# Fitting a nanobody to 7,8-dihydroneopterin aldolase

We begin with a nanobody that rests all three of its CDR loops against a mostly helical patch of its target, 7,8-dihydroneopterin aldolase from Alphaproteobacteria. Every structure and binding outcome here comes from computation, not measurement.

The starting nanobody: QVQLQESGGGSVQAGGSLKLSCAASGRDSNVPAMGWFRQAPGQDREFVATIRGPRRTTYADSVKGRFTISRDNAKNTGYLQMNSLKPEDTAVYYCAARDAGSSTDESAFDYWGQGTQVTVSS

The target: MGMGLNFANADKNERHVFIHGMKLKASIGIFDHEKARKQMIIIDVDLVVDDVPHDDDIENVVNYKLIVEDIEAYVEAGHVLLVEAMAEKIADICLKDEKVKRALVKIEKPEAFIHVGGVGVAVERCRD

A model of the two together, with the target as the first chain:
């Protein structure tokens, strides 16, 4: 979901970086059937970073490949009870990159209800 | 809140093997990456190996081919299988973990164990 169109402010020299539609099988939820089986989740990440000259150099921009890999590793590492906790941890993962000023993380459980496209949470964290 | 506890250290003759374990516990102990460092007397702590997720491994050149890092997410435990041990491998081995990133520098690791002694005799 591209909810971050007004997320980065050009007057503050900000750039928007995103990871959308990241589909994973996750062990998540408080119910016994959720603890017994993984379910599909969809993760959207929207980041505000400093819009510094990149000089076409990967070292000068946020490496979203590393962020995707860390999210995958975290989700695979074990069971998480609350989608809020997962979203908060993923935001913290994103903020470990010093270039990231804000992270908006949305997690959706599309299989939770047969007549609903999905339920979930979105959390935002900022660098102090 | 993440606590790391090493085990499996001890003494072995050169050419032998040891397997170190690192159990993670505490609130939010689902760490994306685990690693091992070691420190011999009078030396700086040095990187040994790290594993990010289930398969992304990186090794110090001095241990490649001899050591294997792995993890069991169901047990929240990492392992370091050390084969063909040399006296130069004698050190205190520390388990470490991190929430994000791929740097092997010790300053990039957020959580540390107490260490376990490995001694390799000639």

Numbering runs sequentially along each chain, not by an antibody scheme. In CDR1, Asn30 and Pro32 lie against the target's stretch from Ala73 to His79. In CDR2, Arg52 pairs with target Glu69 and Asp70, and Arg56 also reaches Glu69. The framework's Asn73 meets target Glu76 and Ala77. In CDR3, Asp99 and Asp110 pair with target Lys89 and Lys96 respectively, Ala100 leans on target Ile93 and Lys96, and the backbone of Gly101 hydrogen-bonds to target Asp70.

Each design makes one replacement in the best nanobody so far, the incumbent, and is compared with it.

## 1. Arg52→His

Histidine replaces the CDR2 arginine that forms salt bridges with target Glu69 and Asp70. Predicted affinity falls, and the starting design stays. The new model is too uncertain to show contacts, but histidine is shorter and mostly neutral, so it probably cannot serve both acids.

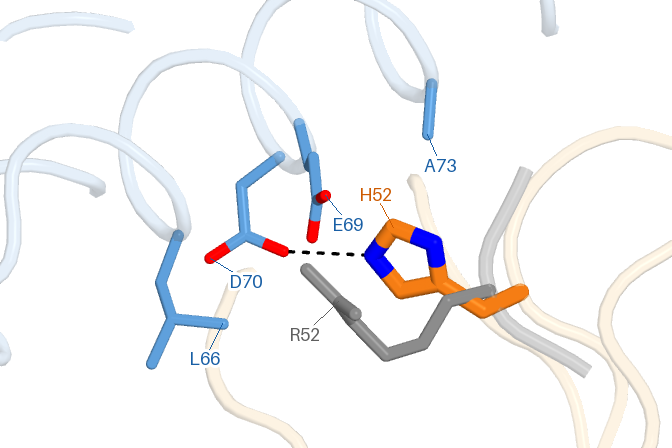
Arg52→His, with the old side chain in gray, the new one in orange, and target Leu66, Glu69, Asp70 and Ala73 in blue. In every panel, a dashed line is a polar contact in that particular model; some don't hold up in repeat predictions, and the text doesn't count them.

## 2. Pro32→Leu

In CDR1, Pro32 rests against target Ala73 and Tyr74, and here it becomes leucine. The calculation strongly disfavors this design. No reliable binding arrangement emerges. Proline is compact and restrains the backbone, so leucine may crowd the helix, loosen the loop, or both.

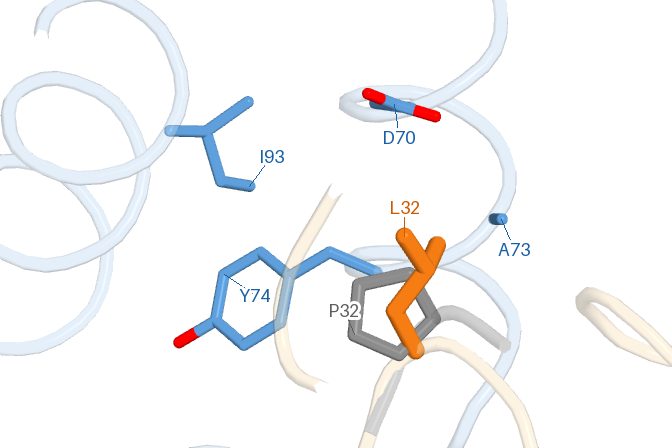
Pro32→Leu beside target Asp70, Ala73, Tyr74 and Ile93.

## 3. Gly101→Tyr

Now tyrosine replaces the CDR3 glycine whose backbone bonds to target Asp70. The predicted effect is sharply negative. The nanobody can no longer be placed with confidence, perhaps because the loop passes too close to the helix to admit a side chain.

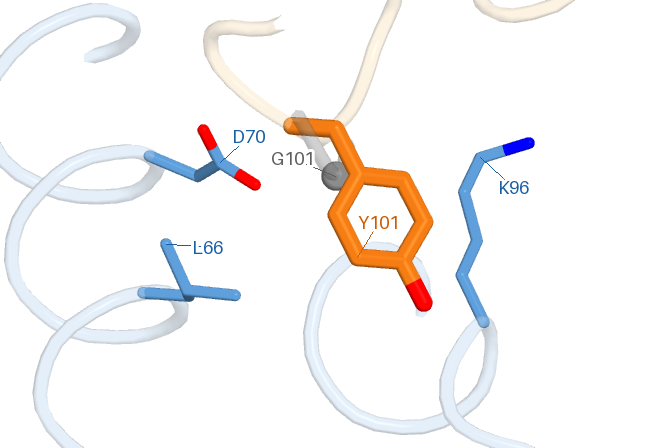
Gly101→Tyr with target Leu66, Asp70 and Lys96.

## 4. Asp99→Glu

Asp99 in CDR3 lies against target Lys89 and forms a salt bridge with it. What if it becomes glutamate, one carbon longer? Predicted affinity is about the same, and the incumbent stays. Glutamate keeps the salt bridge without the packing, which suggests that either length can make the charge pair.

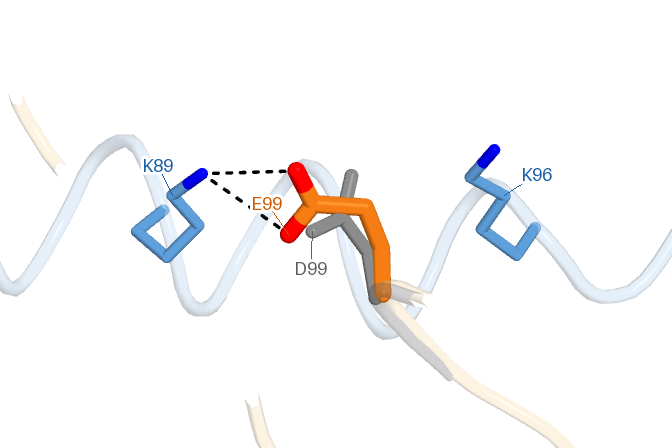
Asp99→Glu near target Lys89 and Lys96.

## 5. Ser102→Asp

Ser102, a CDR3 residue that only grazes target Leu66, becomes aspartate. Predicted affinity rises, and we have a new incumbent. Asp102 now rests against Leu66. The closer fit may help, but no new salt bridge appears, and the contacts do not explain why an acid should suit this spot.

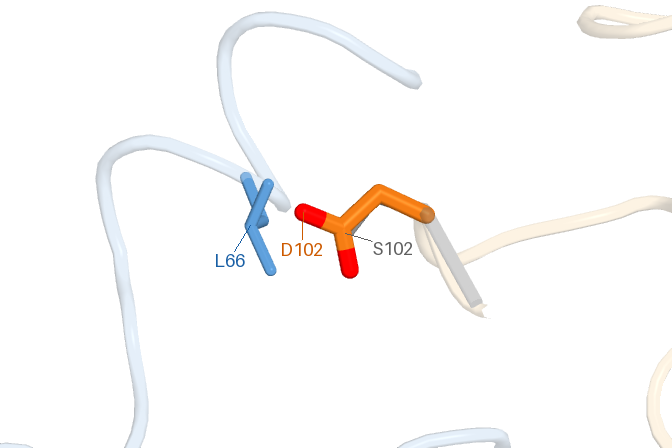
Ser102→Asp next to target Leu66.

## 6. Arg52→Tyr

With Asp102 carried forward, tyrosine takes the place of the arginine that bridges target Glu69 and Asp70. This design is far inferior by the score. It yields no dependable model of the complex. A neutral ring presumably makes a poor substitute for a positive charge between two carboxylates.

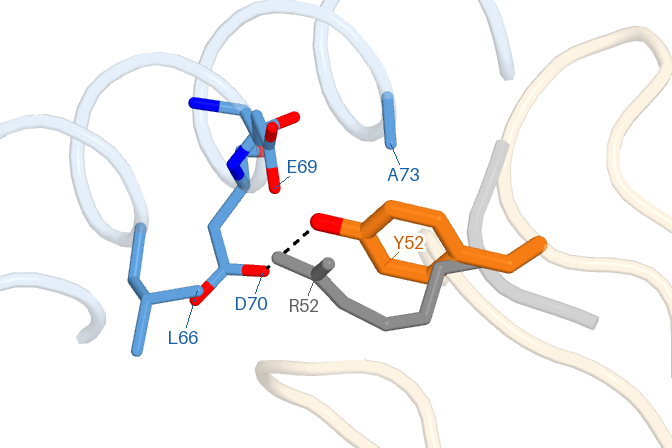
Arg52→Tyr facing target Leu66, Glu69, Asp70 and Ala73.

## 7. Pro32→Met

Methionine, flexible and unbranched, replaces the proline lying on target Ala73 and Tyr74. The replacement is predicted to be very damaging. As with leucine, the binding geometry is left uncertain, so a pliable hydrophobic chain seems unable to stand in for the small, rigid ring.

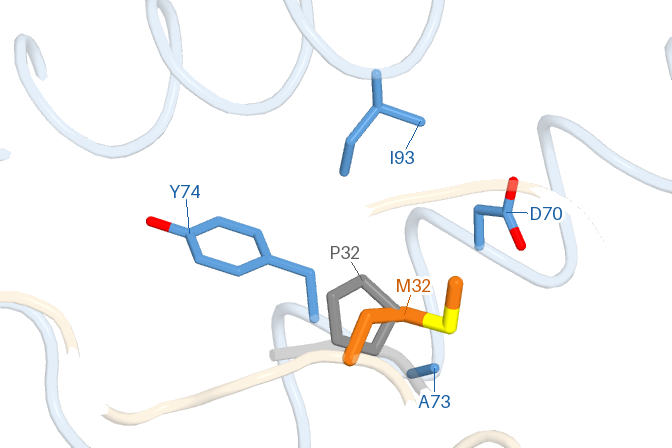
Pro32→Met with target Asp70, Ala73, Tyr74 and Ile93.

## 8. Asp99→Leu

Here leucine replaces the aspartate that touches target Lys89 and pairs with its charge. The calculation favors this design, and it becomes the incumbent.

Leu99 gives up the salt bridge but nestles against target Lys89, Asp92, Ile93 and Lys96. Elsewhere, the nanobody's Pro32 gains contact with target Asp70, and its Arg52 adds packing against target Glu69 and a hydrogen bond to the Leu66 backbone. Its Arg56 loses a salt bridge to target Glu72. Why would leucine suit such charged surroundings? Lysines have long hydrocarbon stems, and with Ile93 these probably form a nonpolar patch worth covering.

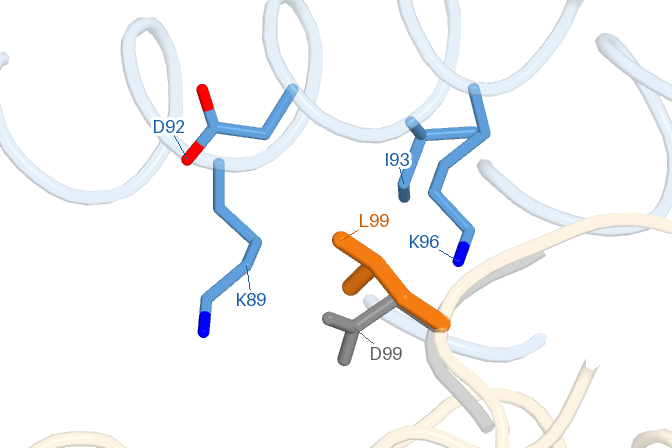
Asp99→Leu among target Lys89, Asp92, Ile93 and Lys96.

## 9. Arg52→Tyr alongside Leu99

On this incumbent, tyrosine replaces an Arg52 that bonds to the backbone of target Leu66 as well as bridging Glu69 and Asp70. Predicted affinity falls steeply.

This time we have contacts to read. Tyr52 lies against target Glu69 and Ala73, and hydrogen-bonds to Asp70 and to the backbones of both acids. The salt bridges are gone, however, and the nanobody's Leu99 loses target Lys96. Neutral hydrogen bonds apparently cannot make up for the charge.

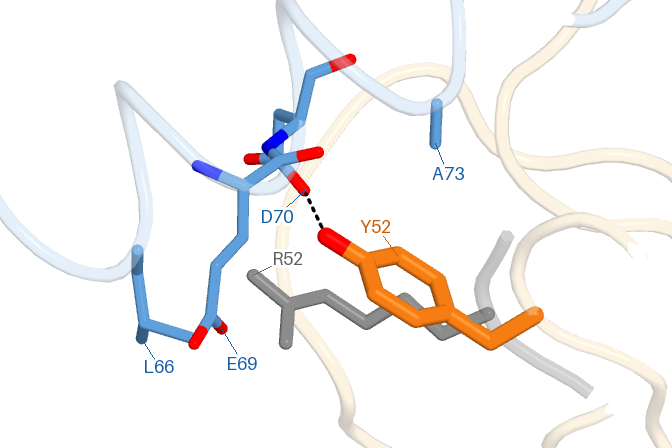
Arg52→Tyr with target Leu66, Glu69, Asp70 and Ala73.

## 10. Ala100→Gly

Glycine removes the methyl group of Ala100, the CDR3 residue leaning on target Ile93 and Lys96. The replacement is predicted to be tolerated, with no clear gain, so alanine stays.

Gly100 merely brushes target Asp70 and Lys96. The nanobody's Asn30 and Arg52 lose some contacts, while its Asp28 reaches target Tyr74 and its Ala108 and Asp110 add contacts with Lys96. These shifts may roughly cancel.

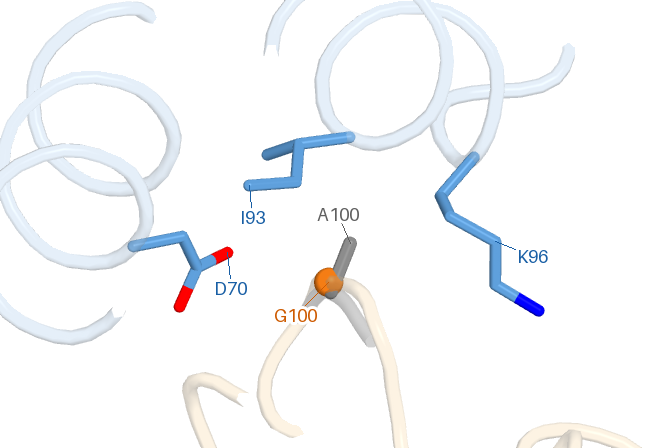
Ala100→Gly near target Asp70, Ile93 and Lys96.

## 11. Arg56→Ser

Arg56 in CDR2 lies along target Glu69 and forms a salt bridge with it. It now becomes serine. The predicted effect is neutral, leaving the incumbent in place. Ser56 makes no lasting contact with the target. Arg56 may be dispensable because the nanobody's Arg52 still pairs with Glu69, although it no longer packs against it.

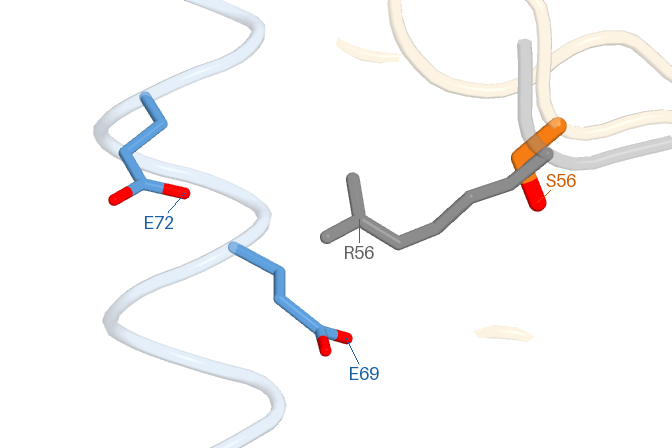
Arg56→Ser beside target Glu69 and Glu72.

## 12. Pro32→Trp

In the incumbent, Pro32 touches target Asp70 and Tyr74, and this design puts tryptophan there. It is heavily disfavored by the calculation. No trustworthy placement results. Three larger residues have now fared alike, consistent with a need for proline's size, its backbone restraint, or both.

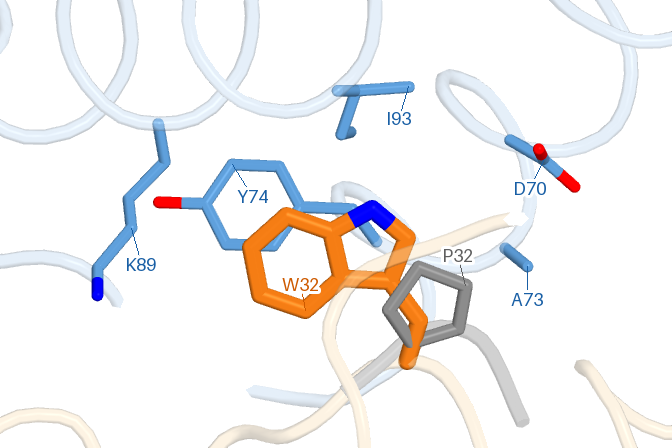
Pro32→Trp with target Asp70, Ala73, Tyr74, Lys89 and Ile93.

## 13. Leu99→Ile

Leu99, which covers target Lys89, Asp92, Ile93 and Lys96, is exchanged for its isomer isoleucine. The two designs are about level by the score, and leucine stays. Ile99 touches Asp92 and Lys96, while the nanobody's Arg52 loses its bond to target Leu66 and its packing against Glu69. Nonpolar character at this size seems to matter more than the exact contacts.

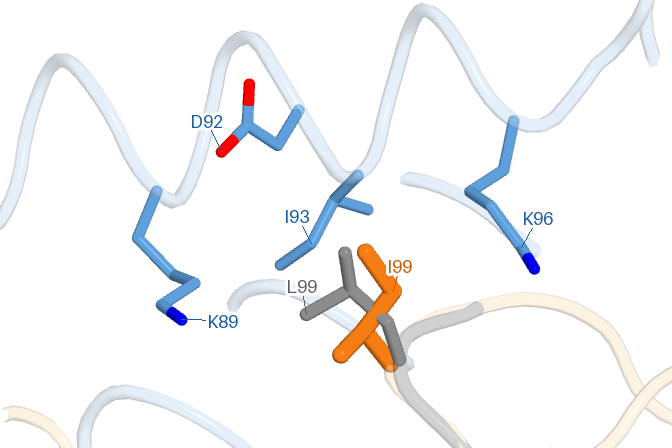
Leu99→Ile among target Lys89, Asp92, Ile93 and Lys96.

## 14. Gly101→Ser

Serine adds a small polar side chain at Gly101, where the backbone bonds to target Asp70. Predicted affinity falls a long way. The complex is too uncertain to interpret. Since even serine is costly, there may be no spare room, or the loop may need backbone angles that only glycine adopts easily.

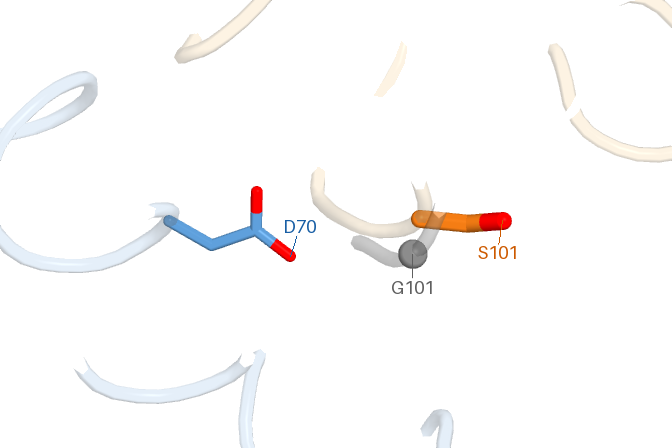
Gly101→Ser next to target Asp70.

## 15. Gly101→Asn

Asparagine, which often substitutes for glycine in turns, takes the same position opposite target Asp70. This replacement is predicted to be severely damaging. Again there is no convincing bound arrangement. Taken with tyrosine and serine, it suggests that having a side chain here is itself the difficulty.

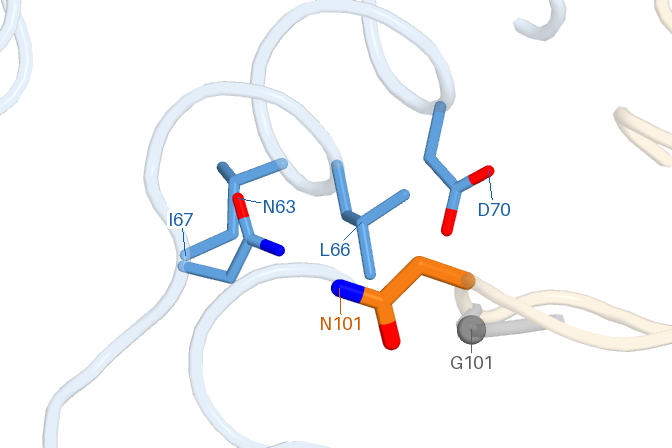
Gly101→Asn with target Asn63, Leu66, Ile67 and Asp70.

## 16. Gly53→Tyr

Gly53 in CDR2 makes only glancing contact with target Ala73, and here it becomes tyrosine. The predicted effect is strongly negative. Tyr53 does settle against target Ala73 and Glu76. But its neighbor Arg52 loses the bond to target Leu66 and the packing against Glu69, and the nanobody's Pro32 shifts from target Asp70 to Ala73. The ring may make its contacts by pushing the surrounding interface out of place.

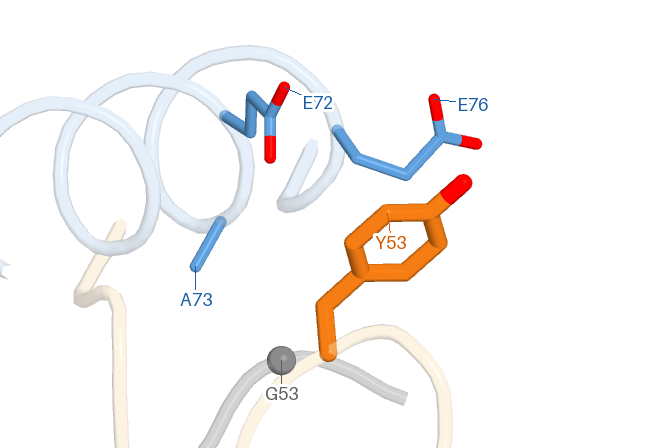
Gly53→Tyr facing target Glu72, Ala73 and Glu76.

## 17. Leu99→Tyr

Tyrosine replaces the leucine seated on target Lys89, Asp92, Ile93 and Lys96. By the score, the result is much inferior. Tyr99 keeps Lys89 and reaches target Tyr74, but leaves the rest of the patch. The nanobody's Asn30 and Arg52 also lose hydrogen bonds to the target backbone. The ring is probably too large to sit where leucine and isoleucine do.

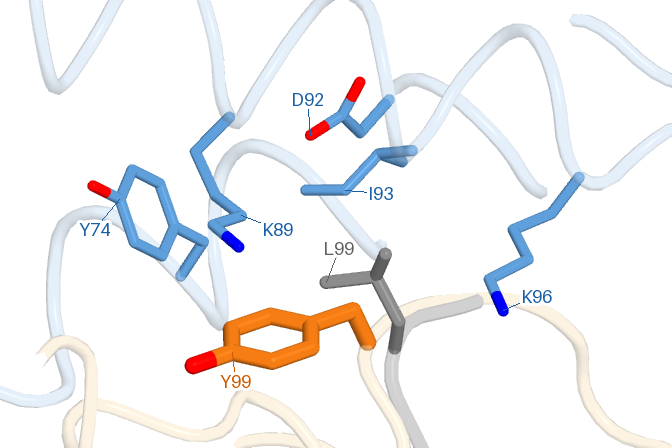
Leu99→Tyr with target Tyr74, Lys89, Asp92, Ile93 and Lys96.

## 18. Asn30→Leu

Asn30 in CDR1 rests on target Tyr74, Ala77 and Gly78, and hydrogen-bonds to the backbones of Gly78 and His79. It becomes leucine. The replacement is predicted to be advantageous, and this design takes over as incumbent.

Leu30 keeps the same packing partners, gives up those hydrogen bonds, and bonds through its own backbone to target Lys89. The nanobody's Pro32 loses contact with Tyr74. A nonpolar side chain of similar size likely matches the ring and methyl group at this helix end better than an amide does.

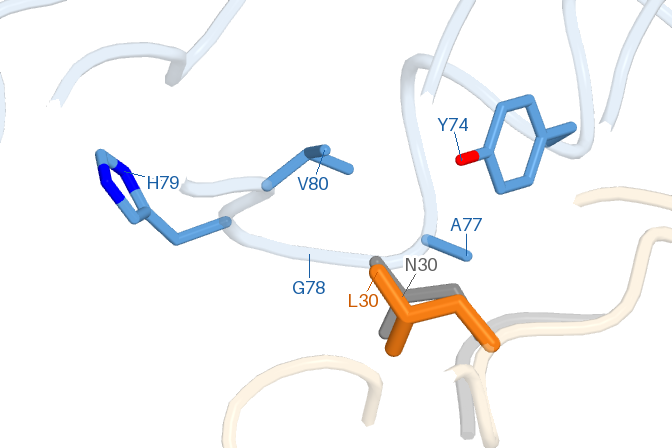
Asn30→Leu beside target Tyr74, Ala77, Gly78, His79 and Val80.

## What the target wants from a binder

The best design overall carries Ser102→Asp, Asp99→Leu and Asn30→Leu. The calculation favors it over the start by a wide margin, with moderate confidence in the modelled interface.

Its sequence: QVQLQESGGGSVQAGGSLKLSCAASGRDSLVPAMGWFRQAPGQDREFVATIRGPRRTTYADSVKGRFTISRDNAKNTGYLQMNSLKPEDTAVYYCAARLAGDSTDESAFDYWGQGTQVTVSS

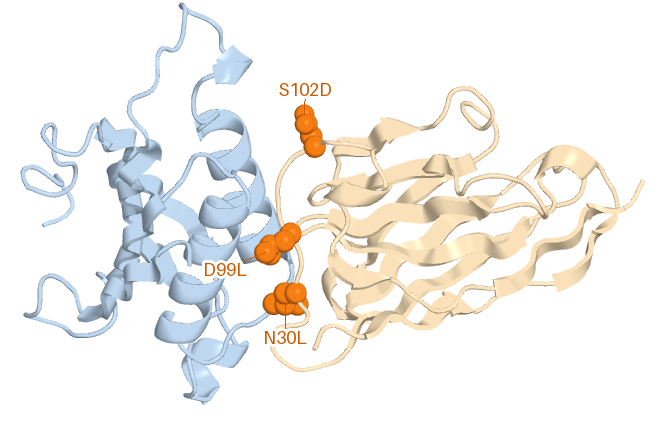
The whole final complex, with the target in pale blue, the nanobody in pale orange, and the side chains that differ from the start as orange spheres.

So what do the predictions favor? First, they favor arginine at nanobody position 52, facing target Glu69 and Asp70. The nanobody's Arg56 and Ala100 appear less important, since either can be trimmed with little predicted effect.

Second, they favor medium-sized aliphatic side chains on two patches: leucine at position 30 against target Tyr74 and Ala77, and leucine or isoleucine at 99 against the target helix from Lys89 to Lys96. At both positions, leucine is preferred even at the cost of polar bonds. Aspartate is also preferred to serine at 102, beside target Leu66, for less obvious reasons.

Third, they favor keeping the nanobody's Pro32, Gly53 and Gly101, where the loops seem to fit closely. The changes they warn against are added bulk at those positions, a ring as large as tyrosine at 99, and loss of the positive charge at 52.